Designing a minibinder against a Mucilaginibacter DUF3347 protein

A tyrosine with two methionines nearby marks this site, a patch of loops and strands on a DUF3347 domain-containing protein from Mucilaginibacter. All structures and outcomes here are computed rather than measured, with each effect judged at a predicted interface.

Target sequence: MLKNKTILFALLVTLCTLNLRAQNHGSKNNIDTLVNSYMAIKSALIANNGTAAHYKANEMFNILKSQPDKGLSKDQRKVLIDYIDRLLDDGRLINESTDADEQRVHFATLSKNMYHLLKGLKANTYPIYEQYCPMKKTYWLSKKKVIENPYYNDYSKMLNCGNVTETLAPAK

Starting binder: MSEDEMMRIFYEYSFRIFKRVLRENGIDLSEEEARKLFEEYIKQFPLGGDMKENVEEYIEEHLR

A model of the two together, with the target as the first chain:
């Protein structure tokens, strides 16, 4: 009786541990991890969730504080050094608020700085799309061509307002 | 600004991109002809998006 419950509990804990490991398998390098943290902020703003955006900005800030330069060439490290303080400041400013509209102002700056970093690094392993909204006159980055505008929320008619303006092609 | 006004601005922005991609592909239409063609295009493709790819696909499928 007790032995069966102990085995079942151990299997559930093991399954949860495996699920956590599987959940983390999608990011194998520091730049990919940084890009994913940016995309998590974007998703929070699309959901109009300033509390989530606050926490995700803190996660991105901590990644940047680690100076994620492992595996980068000397030239790529120079590019990272050129932008890391700006990205840290952007992350801090988003993290200092839970108001999605205030955060979106700083997300626009973050998006510009992230674009320049990624364009200079040429280290993304999948396509990244620069997207633009003529109403907000602002840019963002996406892993998908489909437009989900972070400067509007998912209840807005304007959620799909945007155009792909550039593709950062994956590194070979 | 109302959502209807925002959608009109987004429509006109998309139309300008549409005309630009046509010109890049050697298709130079009058404003009236381009707008008529654009009205057919948006029955099949969204405003905005990856318009370079979508308009080039539309050209291949319909204008050859």
């Amino acid at each position: 009786m007790l032995k069966n419950k102990t085995i079942l509990f151990a299997l559930l804990v093991t399954l949860c541990t495996l699920n956590l490991r599987a959940q983390n398998h999608g990011s194998k390098n520091n730049i990919d991890t940084l890009v994913n943290s940016y995309m998590a902020i974007k998703s929070a703003l699309i959901a109009n969730n300033g509390t989530a955006a606050h926490y995700k900005a803190n996660e991105m800030f901590n990644i940047l504080k680690s100076q994620p330069d492992k595996g980068l060439s000397k030239d790529q490290r120079k590019v990272l050094i050129d932008y890391i303080d700006r990205l840290l400041d952007d992350g801090r400013l988003i993290n200092e608020s839970t108001d999605a509209d205030e955060q979106r102002v700083h997300f626009a700056t973050l998006s510009k700085n992230m674009y320049h970093l990624l364009k200079g690094l040429k280290a993304n392993t999948y396509p990244i799309y620069e997207q633009y909204c003529p109403m907000k006159k602002t840019y963002w980055l996406s892993k998908k061509k489909v437009i989900e505008n972070p400067y509007y929320n998912d209840y807005s008619k304007m959620l799909n307002c945007g155009n792909v303006t550039e593709t950062l092609a994956p590194a070979k | 600004m109302s959502e209807d006004e925002m959608m009109r601005i987004f429509y006109e922005y998309s139309f300008r991109i549409f005309k630009r991609v046509l010109r890049e592909n050697g298709i130079d239409l009058s404003e009236e002809e381009a707008r008529k063609l654009f009205e057919e295009y948006i029955k099949q493709f969204p405003l905005g998006g990856d318009m370079k790819e979508n308009v080039e696909e539309y050209i291949e499928e319909h204008l050859r």

The 64-residue binder lays helix 1 across the site, with M6 against target M135, Y152 and M158, and F10 against target N160, C161 and G162. Its loop residue G49 forms backbone hydrogen bonds with target G162 and V164, while D50 and E53 form salt bridges with target K145. Each variant is built from and compared with the current lead, initially this design. Residues belong to the binder unless marked as the target's.

1. Problem: What does F10W do in helix 1? Solution: It is predicted to diminish binding. Phenylalanine rests against target N160, C161 and G162, whereas the tryptophan variant cannot be placed reliably. The larger ring may not fit so close to that loop.

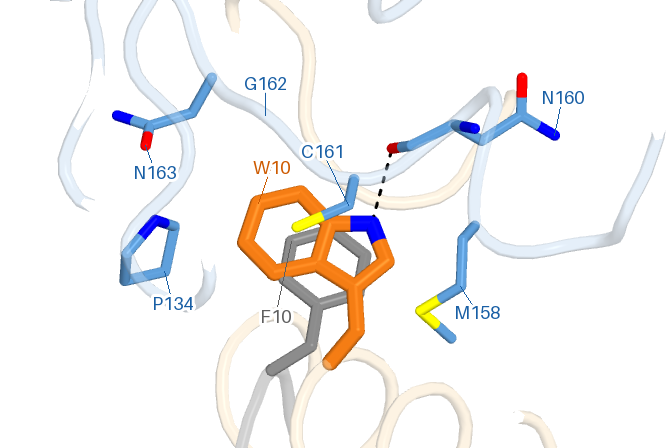
F10W, with the old side chain gray, the new one orange, and target residues including N160, C161 and G162 blue. Here and below, any dashes link polar atoms that lie close in one sampled model; the discussion ignores those that don't recur across predictions.

2. Problem: How does M6E, in the same helix, fare? Solution: It is predicted to boost binding greatly and becomes the current lead. Glutamate keeps methionine's contacts with target M135, Y152 and M158 and adds a hydrogen bond to that tyrosine, which probably explains the gain. Elsewhere, E3 reaches target M158, while M1, Y13 and I17 lose contacts.

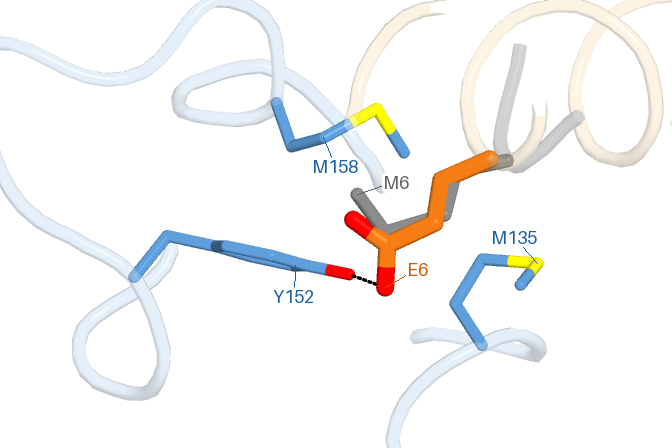
M6E beside target M135, Y152 and M158.

3. Problem: What follows from E61K, a charge reversal in helix 3? Solution: Predicted binding is essentially unchanged, so E61 stays. Neither side chain has a lasting contact with the target, which likely makes this charge unimportant.

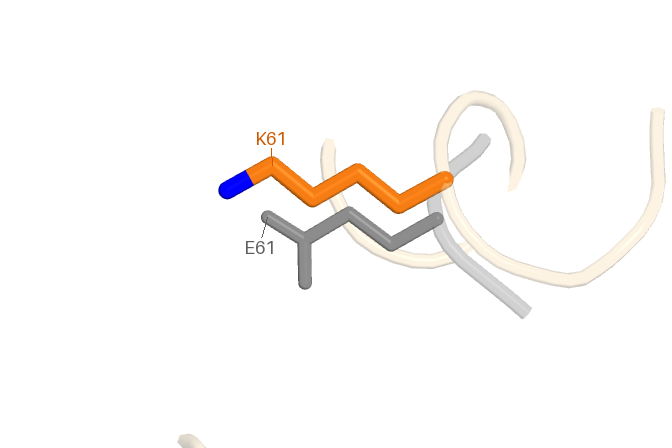
E61K, with no target residue near enough to draw.

4. Problem: And E3K, the same reversal early in helix 1? Solution: Binding is predicted to diminish sharply. E3 touches target S156, K157 and M158, hydrogen bonding to the serine and the lysine's backbone. The variant's position is uncertain, perhaps because K3 cannot accept such bonds and repels target K157.

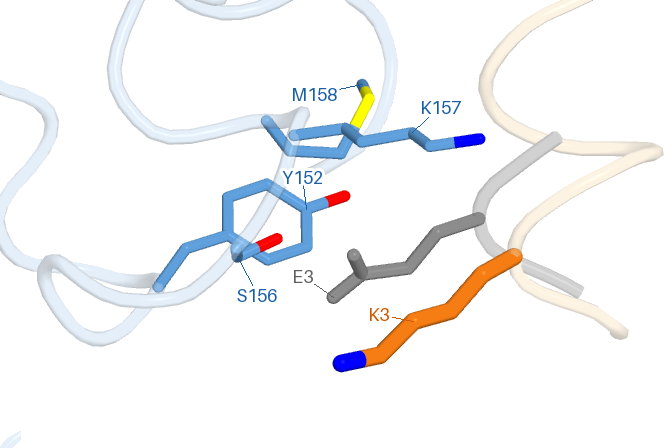
E3K near target S156, K157 and M158.

5. Problem: What happens when E3Y, F10I and Y13F in helix 1 join M51Y in helix 3? Solution: Together they greatly diminish predicted binding. The changes affect E3's hydrogen bonds, both rings lying against target P134, and M51's marginal contact with target N163. No dependable arrangement emerges, and no single change can be blamed.

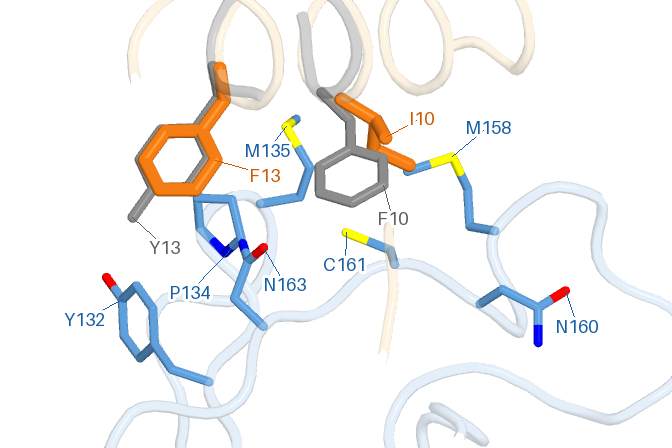
F10I and Y13F, overlaid on the earlier design's pose, near target Y132, P134 and C161.

6. Problem: How do E6P and F10N in helix 1 combine with G48E and D50L in the loop? Solution: They are predicted to diminish binding severely, leaving the new contacts unresolved. Proline cannot make E6's bond to target Y152 and may distort the helix, while leucine cannot keep D50's salt bridge to target K145. Any of the four could contribute.

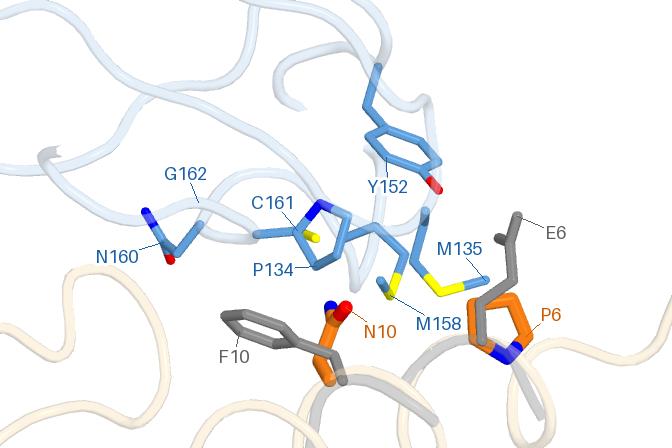
F10N and E6P, overlaid on the earlier design's pose, near target Y152 and C161.

7. Problem: What about E6Y, M7Q and Y13E in helix 1, with E53Y in helix 3? Solution: Predicted binding is much diminished, and the binder finds no clear placement. Polar side chains replace those covering target M158 and P134, and the carboxylates facing target Y152 and K145 disappear. These losses may add up.

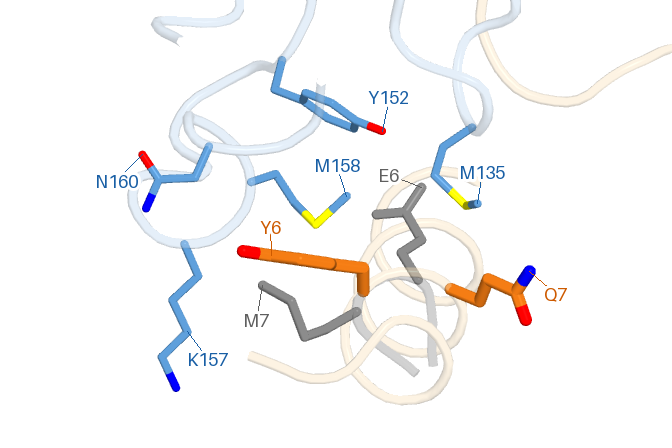
E6Y and M7Q beside target M135, Y152 and M158.

8. Problem: How does helix 1 respond to E6N, M7Q, Y13N and I17T? Solution: This set is predicted to diminish binding strongly. Shorter or more polar side chains may cover target Y152, M158 and P134 poorly, though the modelled complex is too uncertain to confirm this.

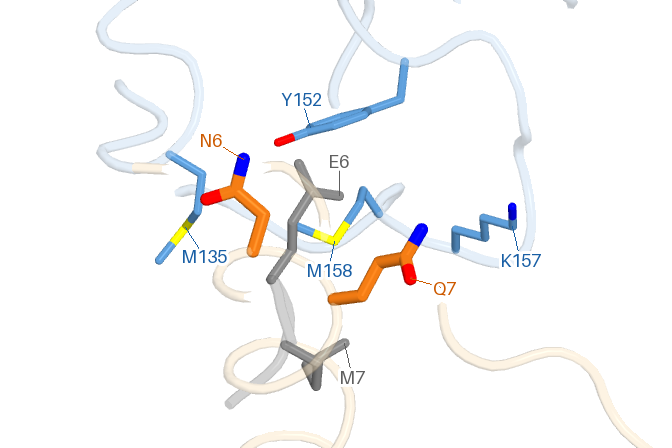
E6N and M7Q beside target M135, Y152 and M158.

9. Problem: What comes of E3R, F10Y, G48F and E53Q, spread over helix 1, the loop and helix 3? Solution: Expected binding diminishes steeply, with no trustworthy docked structure. Arginine may repel target K157, the bulkier residues at 10 and 48 could crowd target G162, and glutamine cannot form a salt bridge with target K145.

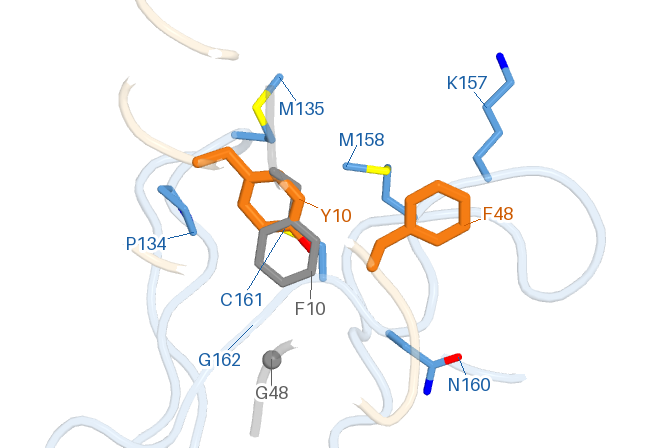
F10Y and G48F near target P134, C161 and G162.

10. Problem: What is the effect of F10H alone? Solution: It is predicted to diminish binding greatly. In the current lead, F10 lies against target P134, C161 and G162, but with histidine the interface is ill defined. A smaller, polar ring seems a poor match for this patch.

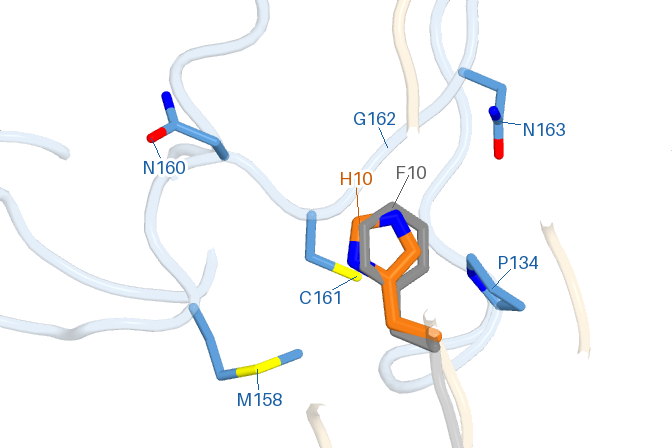
F10H beside target P134, C161 and G162.

11. Problem: Where do E3K, D4Y, E6D and F10N, all in helix 1, take the design? Solution: They heavily diminish predicted binding, and no convincing complex forms. E3K was already damaging alone. Tyrosine also forfeits D4's salt bridge to target K157, and aspartate may fall short of target Y152.

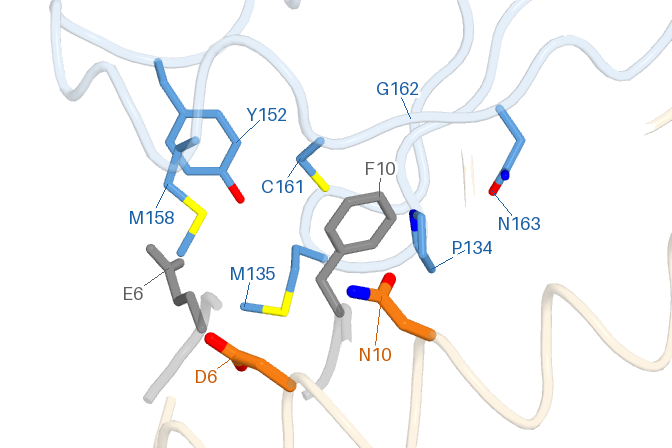
F10N and E6D near target P134, Y152 and C161.

12. Problem: How does the nonpolar swap F10L perform? Solution: Binding is predicted to diminish sharply, with the binder's position left in doubt. Leucine is hydrophobic but branched, which suggests that target P134, C161 and G162 suit the flat face of phenylalanine.

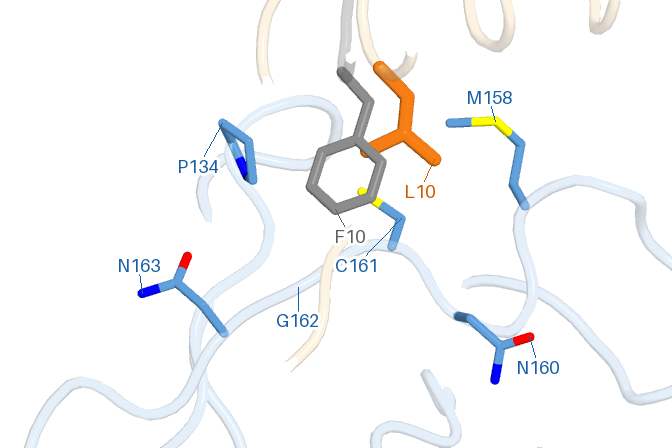
F10L beside target P134, C161 and G162.

13. Problem: What results from E6L and M7R in helix 1, G49A in the loop and E53L in helix 3? Solution: The combination is predicted to diminish binding severely. Leucines cannot supply the polar links to target Y152 and K145, and alanine might strain the backbone pairing with target G162 and V164. Without a reliable structure, these remain possibilities.

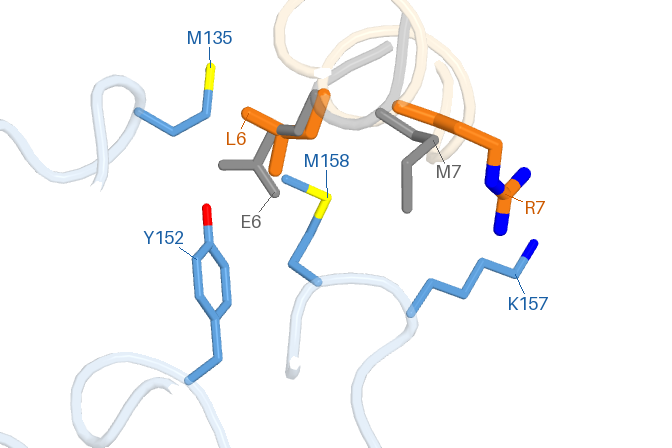
E6L and M7R, overlaid on the earlier design's pose, near target Y152, K157 and M158.

14. Problem: What does Y13H do, farther along helix 1? Solution: It is predicted to boost binding and joins E6 in the current lead. Histidine keeps tyrosine's contact with target P134, adds target Y132 and hydrogen bonds to target N163, so a compact polar ring appears to fit well. I9 and I17 also gain contacts, although E3 loses its hydrogen bonds and F10 parts from target P134.

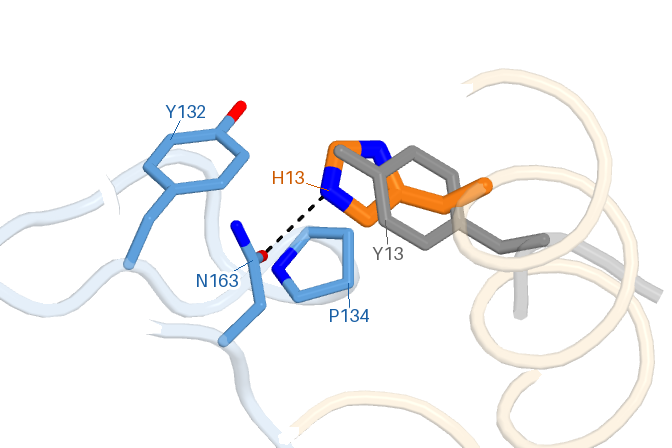
Y13H among target Y132, P134 and N163.

15. Problem: How does E3Y fare on its own? Solution: Predicted binding holds about level, and the change is not kept. Glutamate now touches only target K157, while tyrosine also reaches target M158. The added contact brings no evident benefit.

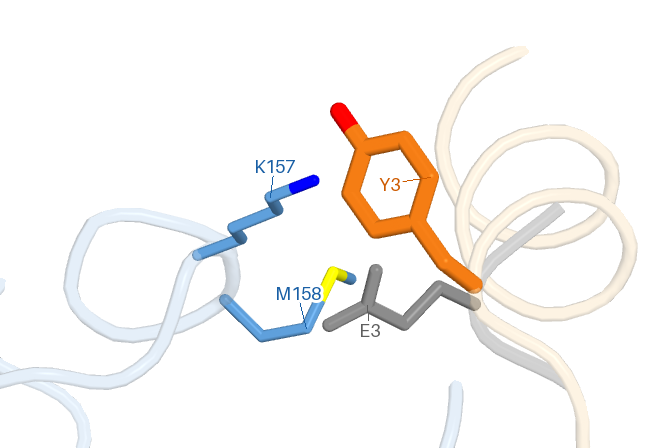
E3Y beside target K157 and M158.

16. Problem: What if E6M restores the starting residue? Solution: That is predicted to diminish binding greatly. Methionine still nestles against target M135, Y152 and M158, but the hydrogen bond to the tyrosine is gone. This strengthens the inference that the bond is what makes glutamate valuable.

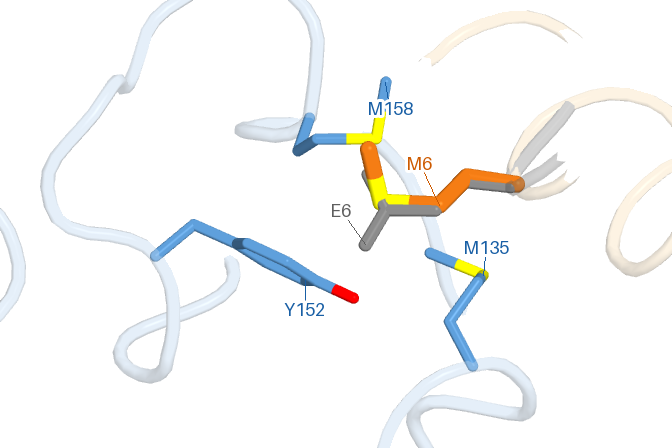
E6M among target M135, Y152 and M158.

17. Problem: And E6F, an aromatic ring at that position? Solution: Modelled binding diminishes steeply, and the binder has no well-defined seat. Phenylalanine cannot reproduce the hydrogen bond to target Y152 and may be too bulky beside target M135 and M158.

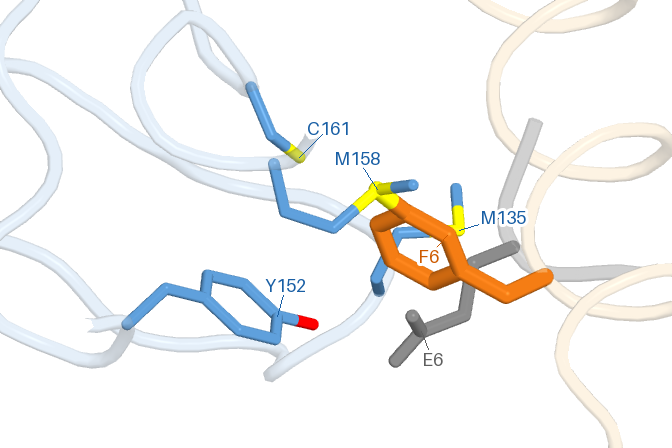
E6F among target M135, Y152 and M158.

18. Problem: What do E3Y, D4E and S14N in helix 1 do alongside F45N in the loop? Solution: They are predicted to boost binding, and all four enter the current lead. Unlike serine, N14 hydrogen bonds to target N163, which H13 and I17 release. Y3 adds target M158, F10 regains target P134 and D50 meets target V164, while positions 4 and 45 make no stable contact before or after. The new bond is a plausible contributor, but only E3Y was tested alone, and it was neutral.

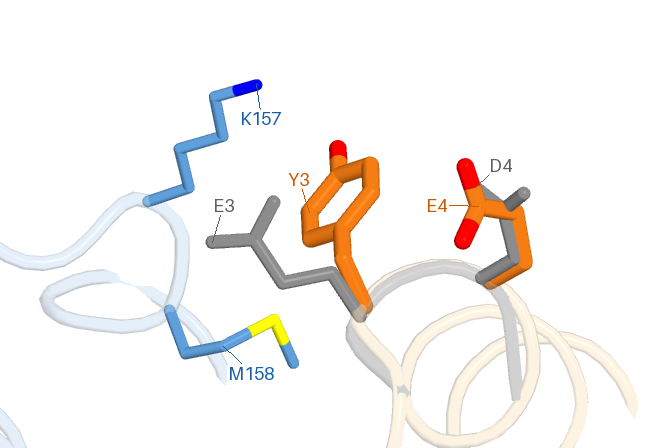
E3Y and D4E near target K157 and M158.

19. Problem: How do Y3F, E6Q, F10V and I17V in helix 1 turn out? Solution: They are predicted to diminish binding greatly and are dropped. Valine lacks the ring that lies on target P134, M135, C161 and G162, and glutamine may be a weaker partner for target Y152. The new contacts are uncertain, and the effects cannot be separated.

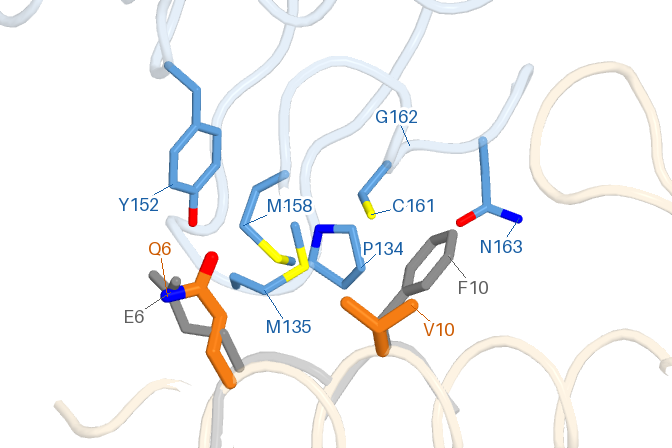
F10V and E6Q, overlaid on the earlier design's pose, near target P134, Y152 and C161.

The best design overall is variant 18. It carries E3Y, D4E, M6E, Y13H, S14N and F45N, which together are predicted to boost binding greatly over the start.

Final binder: MSYEEEMRIFYEHNFRIFKRVLRENGIDLSEEEARKLFEEYIKQNPLGGDMKENVEEYIEEHLR

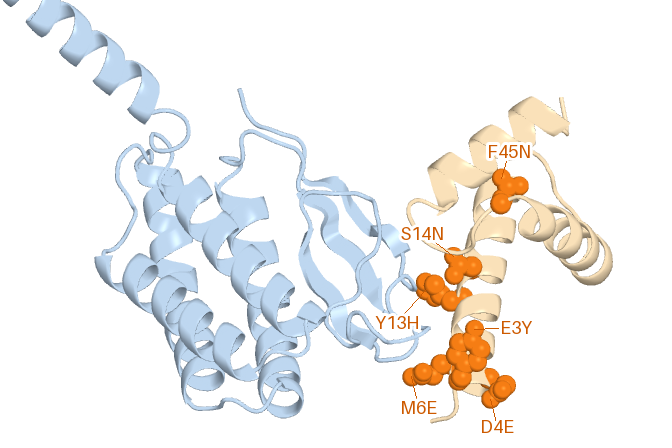
The final complex, with the target pale blue, the binder pale orange and side chains that differ from the start as orange spheres.

The predictions favor an interface carried by helix 1, above all by positions 6 and 10. Glutamate at 6 fits against target M135 and M158 while hydrogen bonding to target Y152. Phenylalanine at 10 covers target P134, M135, C161 and G162, and outperforms tryptophan, histidine and leucine. Histidine is preferred to tyrosine at 13, and a hydrogen bond to target N163, from position 13 or 14, accompanies both later gains.

The best design also retains hydrophobic M7 and I9, the backbone pairing of G49, and acidic D50 and E53 beside target K145, although none was tested singly. Position 3 accepts glutamate or tyrosine. The predictions argue against a positive charge there, near target K157, against a nonpolar side chain at 6, and against replacing the phenylalanine at 10.